Antibody substitutions against an Xre/MbcA/ParS-like antitoxin domain

This site mixes nonpolar side chains and exposed backbone with acidic and basic residues, so a binder must cover greasy surface without stranding polar groups. The target is an antitoxin Xre/MbcA/ParS-like toxin-binding domain-containing protein, and the binder is an antibody Fv. All structures and binding outcomes here are computed, not measured.

Target sequence: MNGQPINDQAWAAIRTEFTLPTLQQVRRRLSELMEDPEPVMRQLVRVFIDDGTFCPGFQFLPGGQLHPQVIELFGHALELDIPHNYFTLWMVTPSRALAGDRPVDHLKGDPAPLLRALESYRWR

Starting Fv: VH: EVQLVESGGGLVQPGGSLRLSCAASGFKFSLFKMHWVRQAPGKGLEWVASIDPKEDKTYYADSVKGRFTISADTSKNTAYLQMNSLRAEDTAVYYCARDIPFVFGPDTIEYWGQGTLVTVSS VL: DIQMTQSPSSLSASVGDRVTITCRASQSINRYLAWYQQKPGKAPKLLIYSADYLQSGVPSRFSGSRSGTDFTLTISSLQPEDFATYYCQQYVNYTYTFGQGTKVEIK

Co-folded model of the target and the binder:
Amino acid sequence: MNGQPINDQAWAAIRTEFTLPTLQQVRRRLSELMEDPEPVMRQLVRVFIDDGTFCPGFQFLPGGQLHPQVIELFGHALELDIPHNYFTLWMVTPSRALAGDRPVDHLKGDPAPLLRALESYRWR
Amino acid sequence: EVQLVESGGGLVQPGGSLRLSCAASGFKFSLFKMHWVRQAPGKGLEWVASIDPKEDKTYYADSVKGRFTISADTSKNTAYLQMNSLRAEDTAVYYCARDIPFVFGPDTIEYWGQGTLVTVSS
Amino acid sequence: DIQMTQSPSSLSASVGDRVTITCRASQSINRYLAWYQQKPGKAPKLLIYSADYLQSGVPSRFSGSRSGTDFTLTISSLQPEDFATYYCQQYVNYTYTFGQGTKVEIK
């Protein structure tokens, strides 16, 4: 069922729990927090909703640092040809590979279970 | 290194006034919210006031509204708490604090000073 | 106003024990909950933010969890330096509220 269209309720849920700022909002905020936002801007996980580009909030740490496990998982997702929107959905969707937990709730420990769960993800 | 040093505490009579200062260093003062949190002897923590110097906004706990005023002087990297019409229940250690700089979402406190004691007693 | 009900008020435990402190919010606060440690005569120290994110420099024996409006701080193996009072705090809006605190005493 991983190839189904992502509905508006999924994005609303992400916005409520984690925030879902626009790319412009992120650039403005990072410019307040650091001298040069461009290295961080280049690494952002982005989603494309209608005519906008948004950045899921679960990737941000204080001071504008990006969560290293999120960025590692995203890099791996790109190697697996997983689209940005489906990677973000996977992060917040309960997974059988994680015993019913969401990937976003596993960011504190060993990344290997998350990487294995991502490799088993069938987004098509 | 982030440092917050409170001063101005002391003994004051009920109905009196006192001004607390919080000298900040080790960060760009104008970019952070500052807070005052107090702790009565033997009691828990109670938030008192906050200031966002970038947006020039202030917030107060109901217990101090109309009596206390938080302010900041960014040229001196200093936050202030003007306390008027003091009551015995205002007796506490007053901590100055700085927020955690989240990218988005609400902020909370990361760094605390060591506090200054205010005693309101006849 | 959002009330934070913390339990227990105090506990005594031995070095090596697993300690659990709970905090309940009177309404939804999303994940915007922090835990602070305060040792006698010292200012509070941030341990955990966003319910379960460990602050830099805090030992990994500390962890947080969330279930709805119920939040838990766990110390997996209590150490002598963990003698302190612990506070939860909501920050979902501009009016911060602390729990009443939990004093942890080492036997």
């Amino acid at each position: 069922m991983n190839g189904q269209p992502i509905n508006d309720q999924a994005w609303a849920a992400i916005r409520t729990e984690f925030t879902l700022p626009t790319l412009q909002q992120v650039r403005r905020r990072l410019s307040e927090l650091m001298e040069d936002p461009e290295p961080v801007m280049r690494q952002l996980v982005r989603v494309f909703i209608d005519d906008g580009t948004f950045c899921p909030g679960f990737q941000f740490l204080p001071g504008g640092q990006l969560h290293p496990q999120v960025i590692e998982l995203f890099g791996h997702a790109l190697e697996l040809d997983i689209p940005h929107n489906y990677f973000t959905l996977w992060m917040v969707t309960p997974s059988r590979a994680l015993a019913g937990d969401r990937p976003v709730d596993h960011l504190k420990g060993d990344p290997a279970p998350l990487l294995r769960a991502l490799e088993s993800y069938r987004w098509r | 290194e982030v440092q917050l040093v409170e001063s101005g505490g002391g003994l004051v009579q009920p109905g009196g006034s006192l001004r607390l200062s919080c000298a900040a260093s080790g960060f760009k003062f104008s970019l952070f919210k500052m807070h005052w949190v107090r702790q009565a002897p033997g009691k828990g923590l109670e938030w008192v006031a906050s200031i966002d110097p970038k947006e020039d906004k202030t917030y107060y706990a109901d217990s101090v509204k109309g009596r206390f005023t938080i302010s900041a002087d960014t040229s001196k990297n200093t936050a202030y708490l003007q306390m008027n019409s003091l009551r015995a229940e205002d007796t506490a250690v007053y901590y100055c604090a700085r927020d955690i700089p989240f990218v988005f979402g609400p902020d909370t406190i990361e760094y605390w000073g060591q506090g200054t004691l205010v005693t309101v007693s006849s | 106003d959002i009330q934070m009900t913390q339990s227990p008020s105090s506990l005594s435990a031995s070095v090596g024990d697993r300690v659990t402190i709970t905090c309940r919010a009177s309404q939804s606060i999303n994940r915007y909950l922090a835990w602070y440690q305060q040792k006698p005569g010292k200012a509070p120290k941030l341990l955990i933010y966003s319910a379960d994110y460990l602050q830099s420099g805090v030992p990994s024996r500390f962890s947080g969890s969330r279930s709805g409006t119920d939040f838990t701080l766990t110390i997996s193996s209590l150490q002598p330096e963990d003698f302190a009072t612990y506070y939860c705090q909501q920050y979902v809006n501009y009016t911060y509220t602390f729990g009443q605190g939990t004093k942890v005493e080492i036997k």

Numbering is sequential along each chain. Binder residues are marked HC (heavy chain) or LC (light chain), and unmarked residues are the target's. Initially, HC CDR-H3 lies across the Arg29 helix and the Phe60 to Gly63 stretch, while the light chain reaches Thr16 to Phe18, Leu61, Pro62 and Lys108.

Compared with the starting design, the candidate carrying LC N30R and LC Y49G shows a large loss of predicted affinity. LC Asn30 donates a hydrogen bond to the Thr16 backbone, and the framework residue LC Tyr49 rests on Pro62. Glycine removes that ring and arginine adds bulk and charge, but no reliable pose emerges to separate their effects.

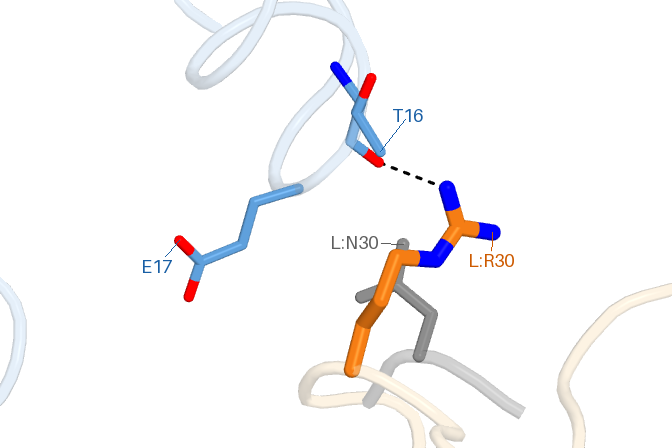
LC N30R near Thr16 and Glu17, with the old side chain gray, the new one orange and target residues blue. The close-ups each come from a single predicted structure, whose polar contacts are dashed; the text follows the consensus of the predictions, so the two can differ.

One would expect the HC F102Y candidate to bind far more weakly than the starting design. HC Phe102 lies against Pro62 and hydrogen-bonds to Arg29 through its backbone. The added hydroxyl may be hard to accommodate in nonpolar surroundings, though the pose is too uncertain to confirm this.

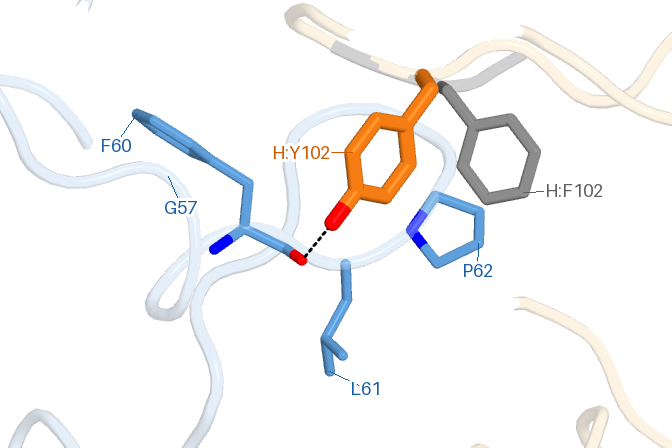
HC F102Y beside Gly57, Phe60, Leu61 and Pro62.

The computed verdict on HC L31A with HC I100F is detrimental. HC position 31 remains peripheral, and HC Phe100 contacts Pro62 as isoleucine does. HC Pro101 gains Leu33, while LC Asn30 loses its bond to Thr16. These changes do not single out either substitution.

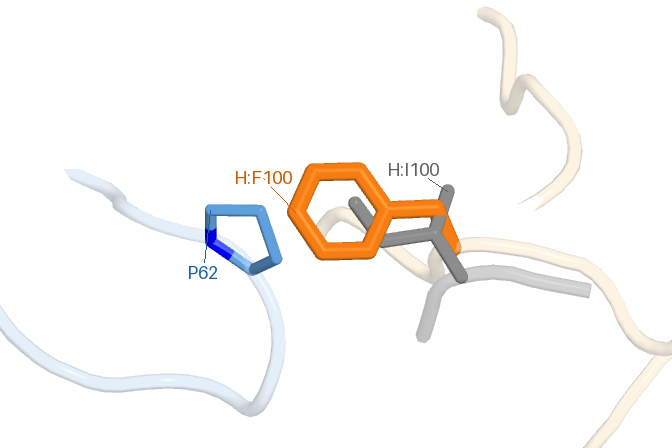
HC I100F beside Pro62.

Per the model, HC G105R with LC Y49K probably impairs recognition severely. HC Gly105 only brushes Thr19, whereas LC Tyr49 covers Pro62. Adding positive charges near a partly nonpolar surface could be costly, but there is no dependable pose to inspect.

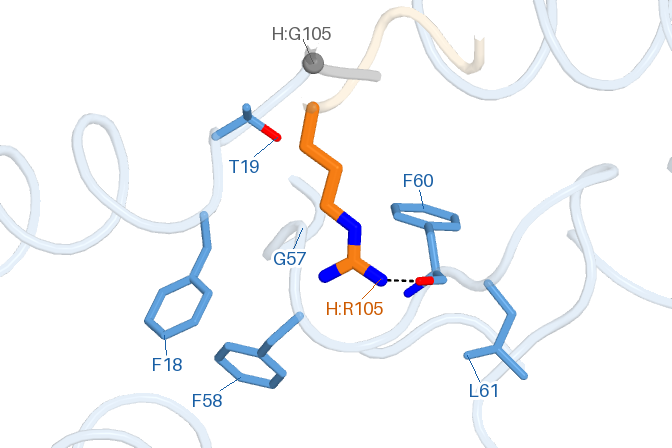
HC G105R near Phe18, Thr19, Gly57, Phe58, Phe60 and Leu61.

Given LC R31F and LC Y49R, the candidate is expected to fall far short of the starting design. LC Arg31 forms a salt bridge with Glu17 and leans on Phe18, although it sits near the like charge of Arg102. Phenylalanine cannot keep that bridge, and the ring over Pro62 goes too. The pose is unresolved.

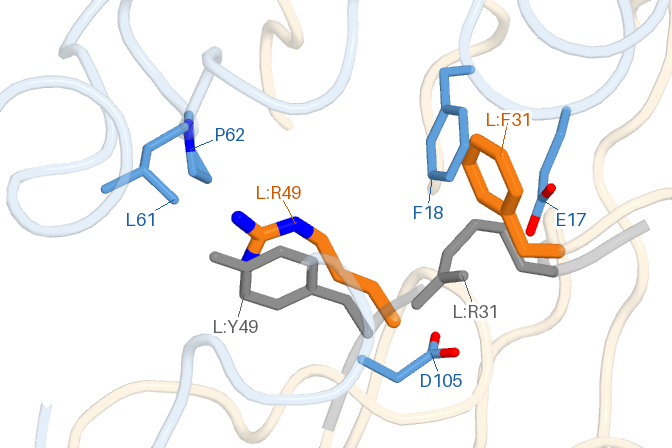
LC R31F and LC Y49R with Glu17, Phe18, Leu61, Pro62 and Asp105.

With LC R31L and LC Y49Q, the modelled interaction is greatly weakened. These neutral replacements also give up the salt bridge and the aromatic ring, and yield no trustworthy pose. The starting design remains the best design so far.

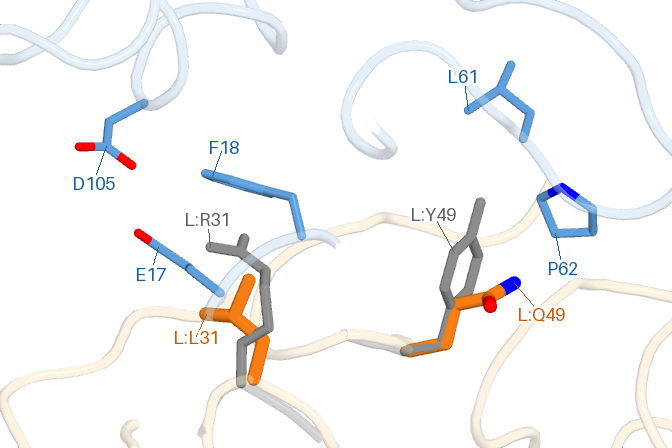
LC R31L and LC Y49Q laid onto the earlier design's pose, with Glu17, Phe18, Leu61, Pro62 and Asp105.

The candidate carrying HC P101L and LC N30Y shows a large gain in predicted affinity and becomes the best design so far. HC Leu101 keeps the backbone hydrogen bond with Gly63 and reaches Leu33. LC Tyr30 trades the Thr16 bond for packing against Glu17. Elsewhere, HC Phe102 gains Leu61, LC Tyr32 bonds to the Glu17 backbone and LC Tyr53 to His67, while CDR-H3 loses its backbone bonds to Arg29 and its contact with Thr19. The interface appears to resettle, and the credit belongs to the pair.

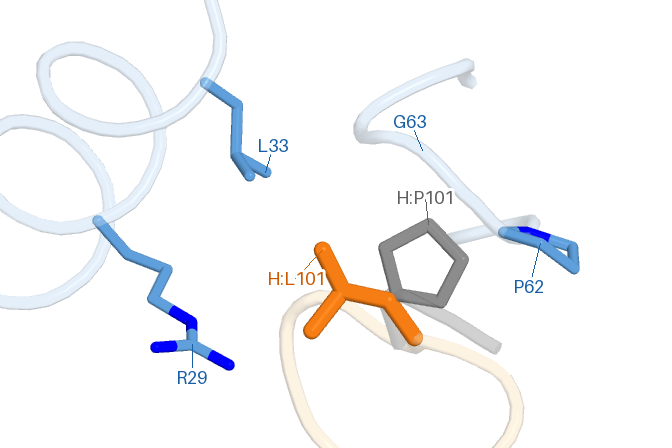
HC P101L with Arg29, Leu33, Pro62 and Gly63.

One would expect LC Y49M to bind more weakly than this design. Methionine only grazes Pro62, and despite new contacts elsewhere, LC Tyr53 loses His67 and Lys108. Aromatic faces stack well on proline, so this isolated substitution suggests that the ring matters beyond simple hydrophobicity.

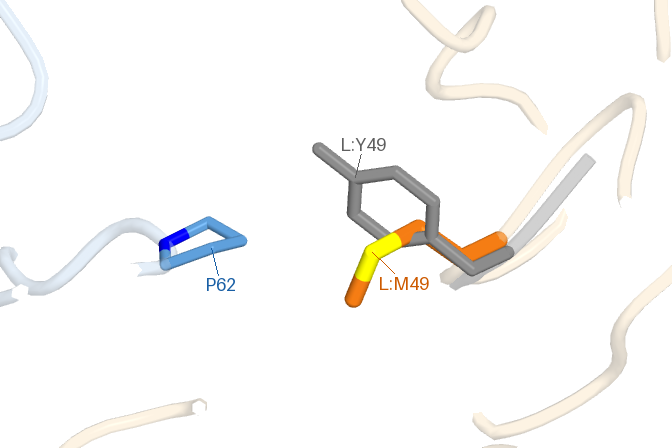
LC Y49M beside Pro62.

The computed verdict on HC F102M is beneficial, and it is carried forward. Methionine touches Leu61 and Pro62 just as phenylalanine does, while HC Leu31 loses Glu32 and LC Asp52 loses a backbone bond to Lys108. The contacts do not explain the gain. A flexible nonpolar chain may fit better here than either ring tried.

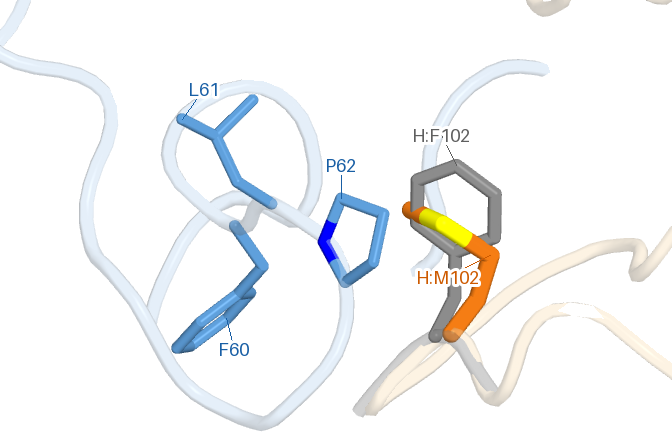
HC F102M with Phe60, Leu61 and Pro62.

Per the model, HC V103L with LC Y30F probably enhances recognition, and both join the best design so far. HC Val103 contacts Arg29, Phe60 and Gly64, with its backbone again bonded to Arg29. Leucine keeps that bond and exchanges Phe60 for Leu30 and Leu33, plausibly filling the nonpolar helix face better. LC Phe30 adds Thr16 to its Glu17 contact, and HC Phe104 gains Gln25. Neither substitution is tested alone.

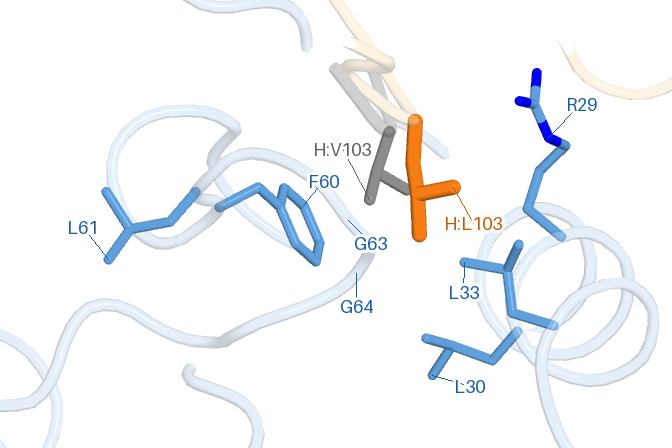
HC V103L among Arg29, Leu30, Leu33, Phe60, Leu61, Gly63 and Gly64.

Given HC G105P and LC L54D, the candidate is expected to roughly equal the best design so far, and is not kept. HC Pro105, like glycine, scarcely meets Thr19. LC Asp54 turns a glancing contact with Lys108 into a salt bridge, and CDR-H3 adds contacts, but LC Tyr53 loses His67 and Lys108. These changes may cancel.

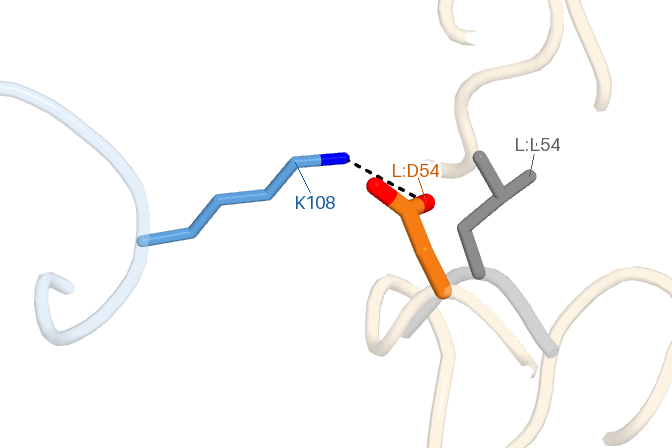
LC L54D beside Lys108.

In the LC Y32D candidate, the modelled interaction is weakened. LC Tyr32 hydrogen-bonds to the Glu17 backbone, whereas aspartate makes no lasting contact. It is probably too short, and it brings negative charge toward an acidic residue. HC Leu103 also shifts from Leu33 to Phe60.

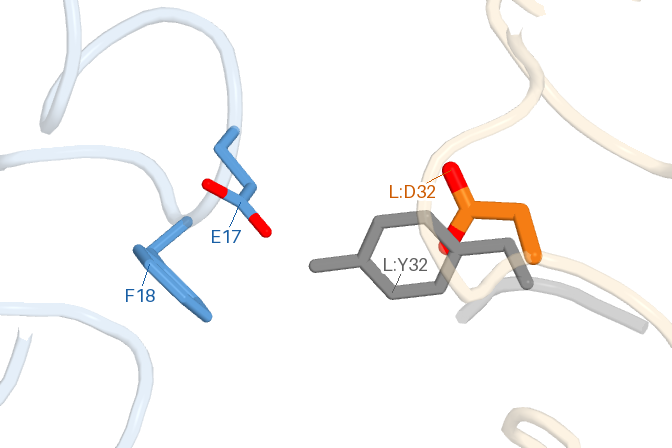
LC Y32D near Glu17 and Phe18.

The candidate carrying HC G105L and LC F30Y shows essentially no change in predicted affinity, so neither is adopted. HC Leu105 reaches Phe18 and Gly57, and the HC Phe104 backbone bonds to Thr19. Against that, LC Tyr30 keeps Glu17 but loses Thr16, and HC Leu103 loses its bond to Arg29.

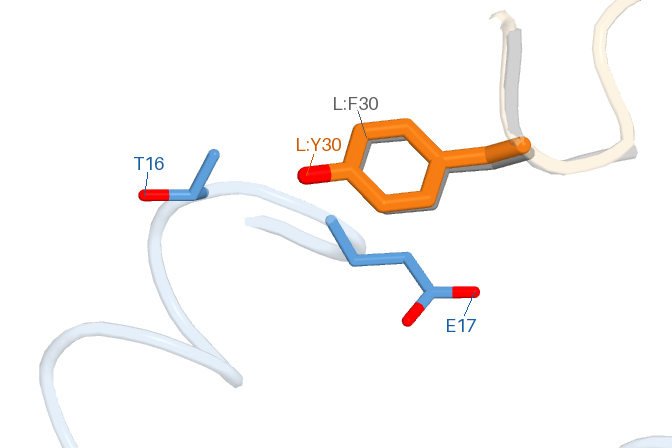
LC F30Y beside Thr16 and Glu17.

One would expect HC L101P with LC F30Y to bind far more weakly than the best design so far. HC Pro101 retains the Gly63 bond and touches Pro62, but HC Leu103 loses Leu33 as the loop's contacts rearrange. Because LC Tyr30 is tolerated in the preceding candidate, proline is the likelier cause, perhaps by constraining the loop.

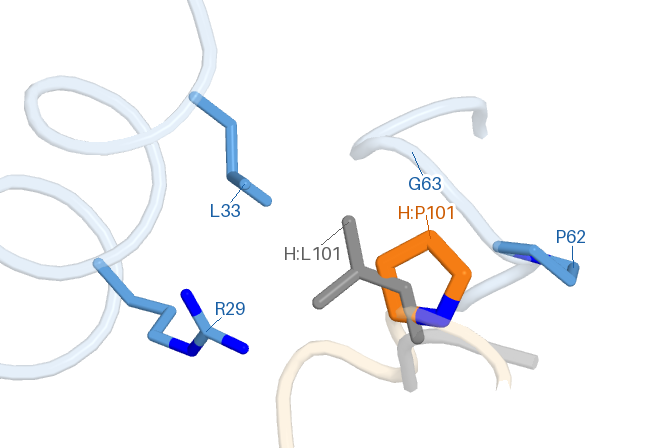
HC L101P with Arg29, Leu33, Pro62 and Gly63.

The computed verdict on HC I100W with HC L101S is detrimental. Tryptophan still contacts Pro62, gaining no new partner for its size. Serine loses the Gly63 bond and only skims its neighbours, and HC Leu103 loses both Leu33 and its Arg29 bond. A small polar residue may support the loop poorly, though tryptophan could also contribute.

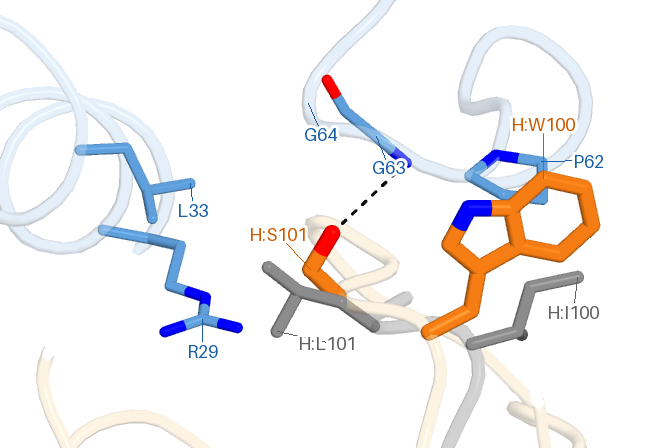
HC L101S and HC I100W with Arg29, Leu33, Pro62, Gly63 and Gly64.

Per the model, HC L31H with LC L54E probably leaves recognition about the same, and the pair is not kept. Histidine loosens the packing of HC Leu31 against Glu32 and Leu33, while LC Glu54 forms a salt bridge with Lys108. The effects may offset, or an exposed ion pair may add little over hydration.

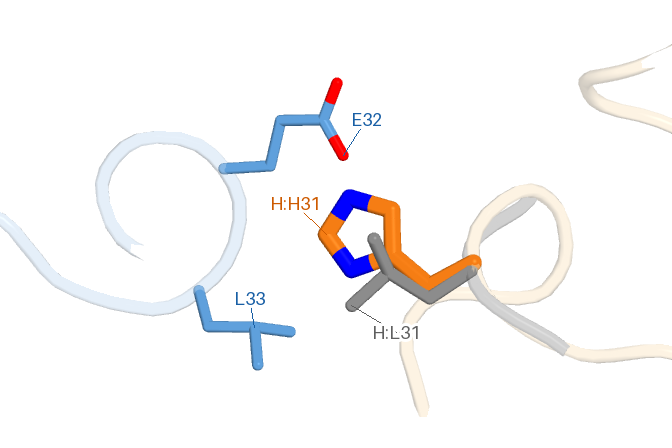
HC L31H beside Glu32 and Leu33.

The best design overall carries HC P101L, HC F102M, HC V103L and LC N30F. It has a confidently modelled interface and is predicted to bind far better than the start.

Final Fv: VH: EVQLVESGGGLVQPGGSLRLSCAASGFKFSLFKMHWVRQAPGKGLEWVASIDPKEDKTYYADSVKGRFTISADTSKNTAYLQMNSLRAEDTAVYYCARDILMLFGPDTIEYWGQGTLVTVSS VL: DIQMTQSPSSLSASVGDRVTITCRASQSIFRYLAWYQQKPGKAPKLLIYSADYLQSGVPSRFSGSRSGTDFTLTISSLQPEDFATYYCQQYVNYTYTFGQGTKVEIK

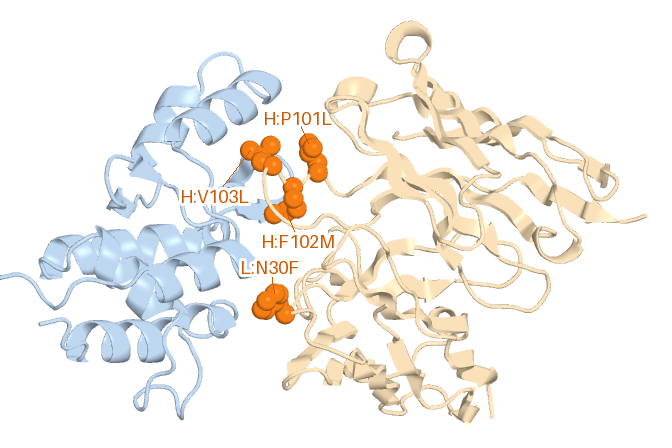
The final complex, with the target pale blue, the binder pale orange and side chains that differ from the start as orange spheres.

The predictions favor a nonpolar, largely aliphatic CDR-H3. HC Ile100 rests on Pro62, HC Leu101 bonds to Gly63 through its backbone, and HC Met102 covers Phe60 to Pro62. HC Leu103 meets Arg29, Leu30 and Leu33, while HC Phe104, never varied, spans Pro21, Gln25, Val26, Arg29 and Phe60.

On the light chain they favor aromatics: LC Phe30, or probably tyrosine, against Glu17, LC Tyr32 reaching the Glu17 backbone, and LC Tyr49 on Pro62. The final model also retains LC Tyr53 at His67 and Lys108, and salt bridges from HC Lys54 to Glu32 and from LC Arg31, now to Asp105. LC Arg31 is only replaced together with LC Tyr49, so its own value is uncertain.

The predictions argue against replacing LC Tyr49, aspartate at LC 32 and tyrosine at HC 102. On evidence from paired substitutions, they also disfavor proline or serine at HC 101 and large aromatics at HC 100. Candidates that add a salt bridge to Lys108 or extra packing from HC 105 bring no net predicted gain.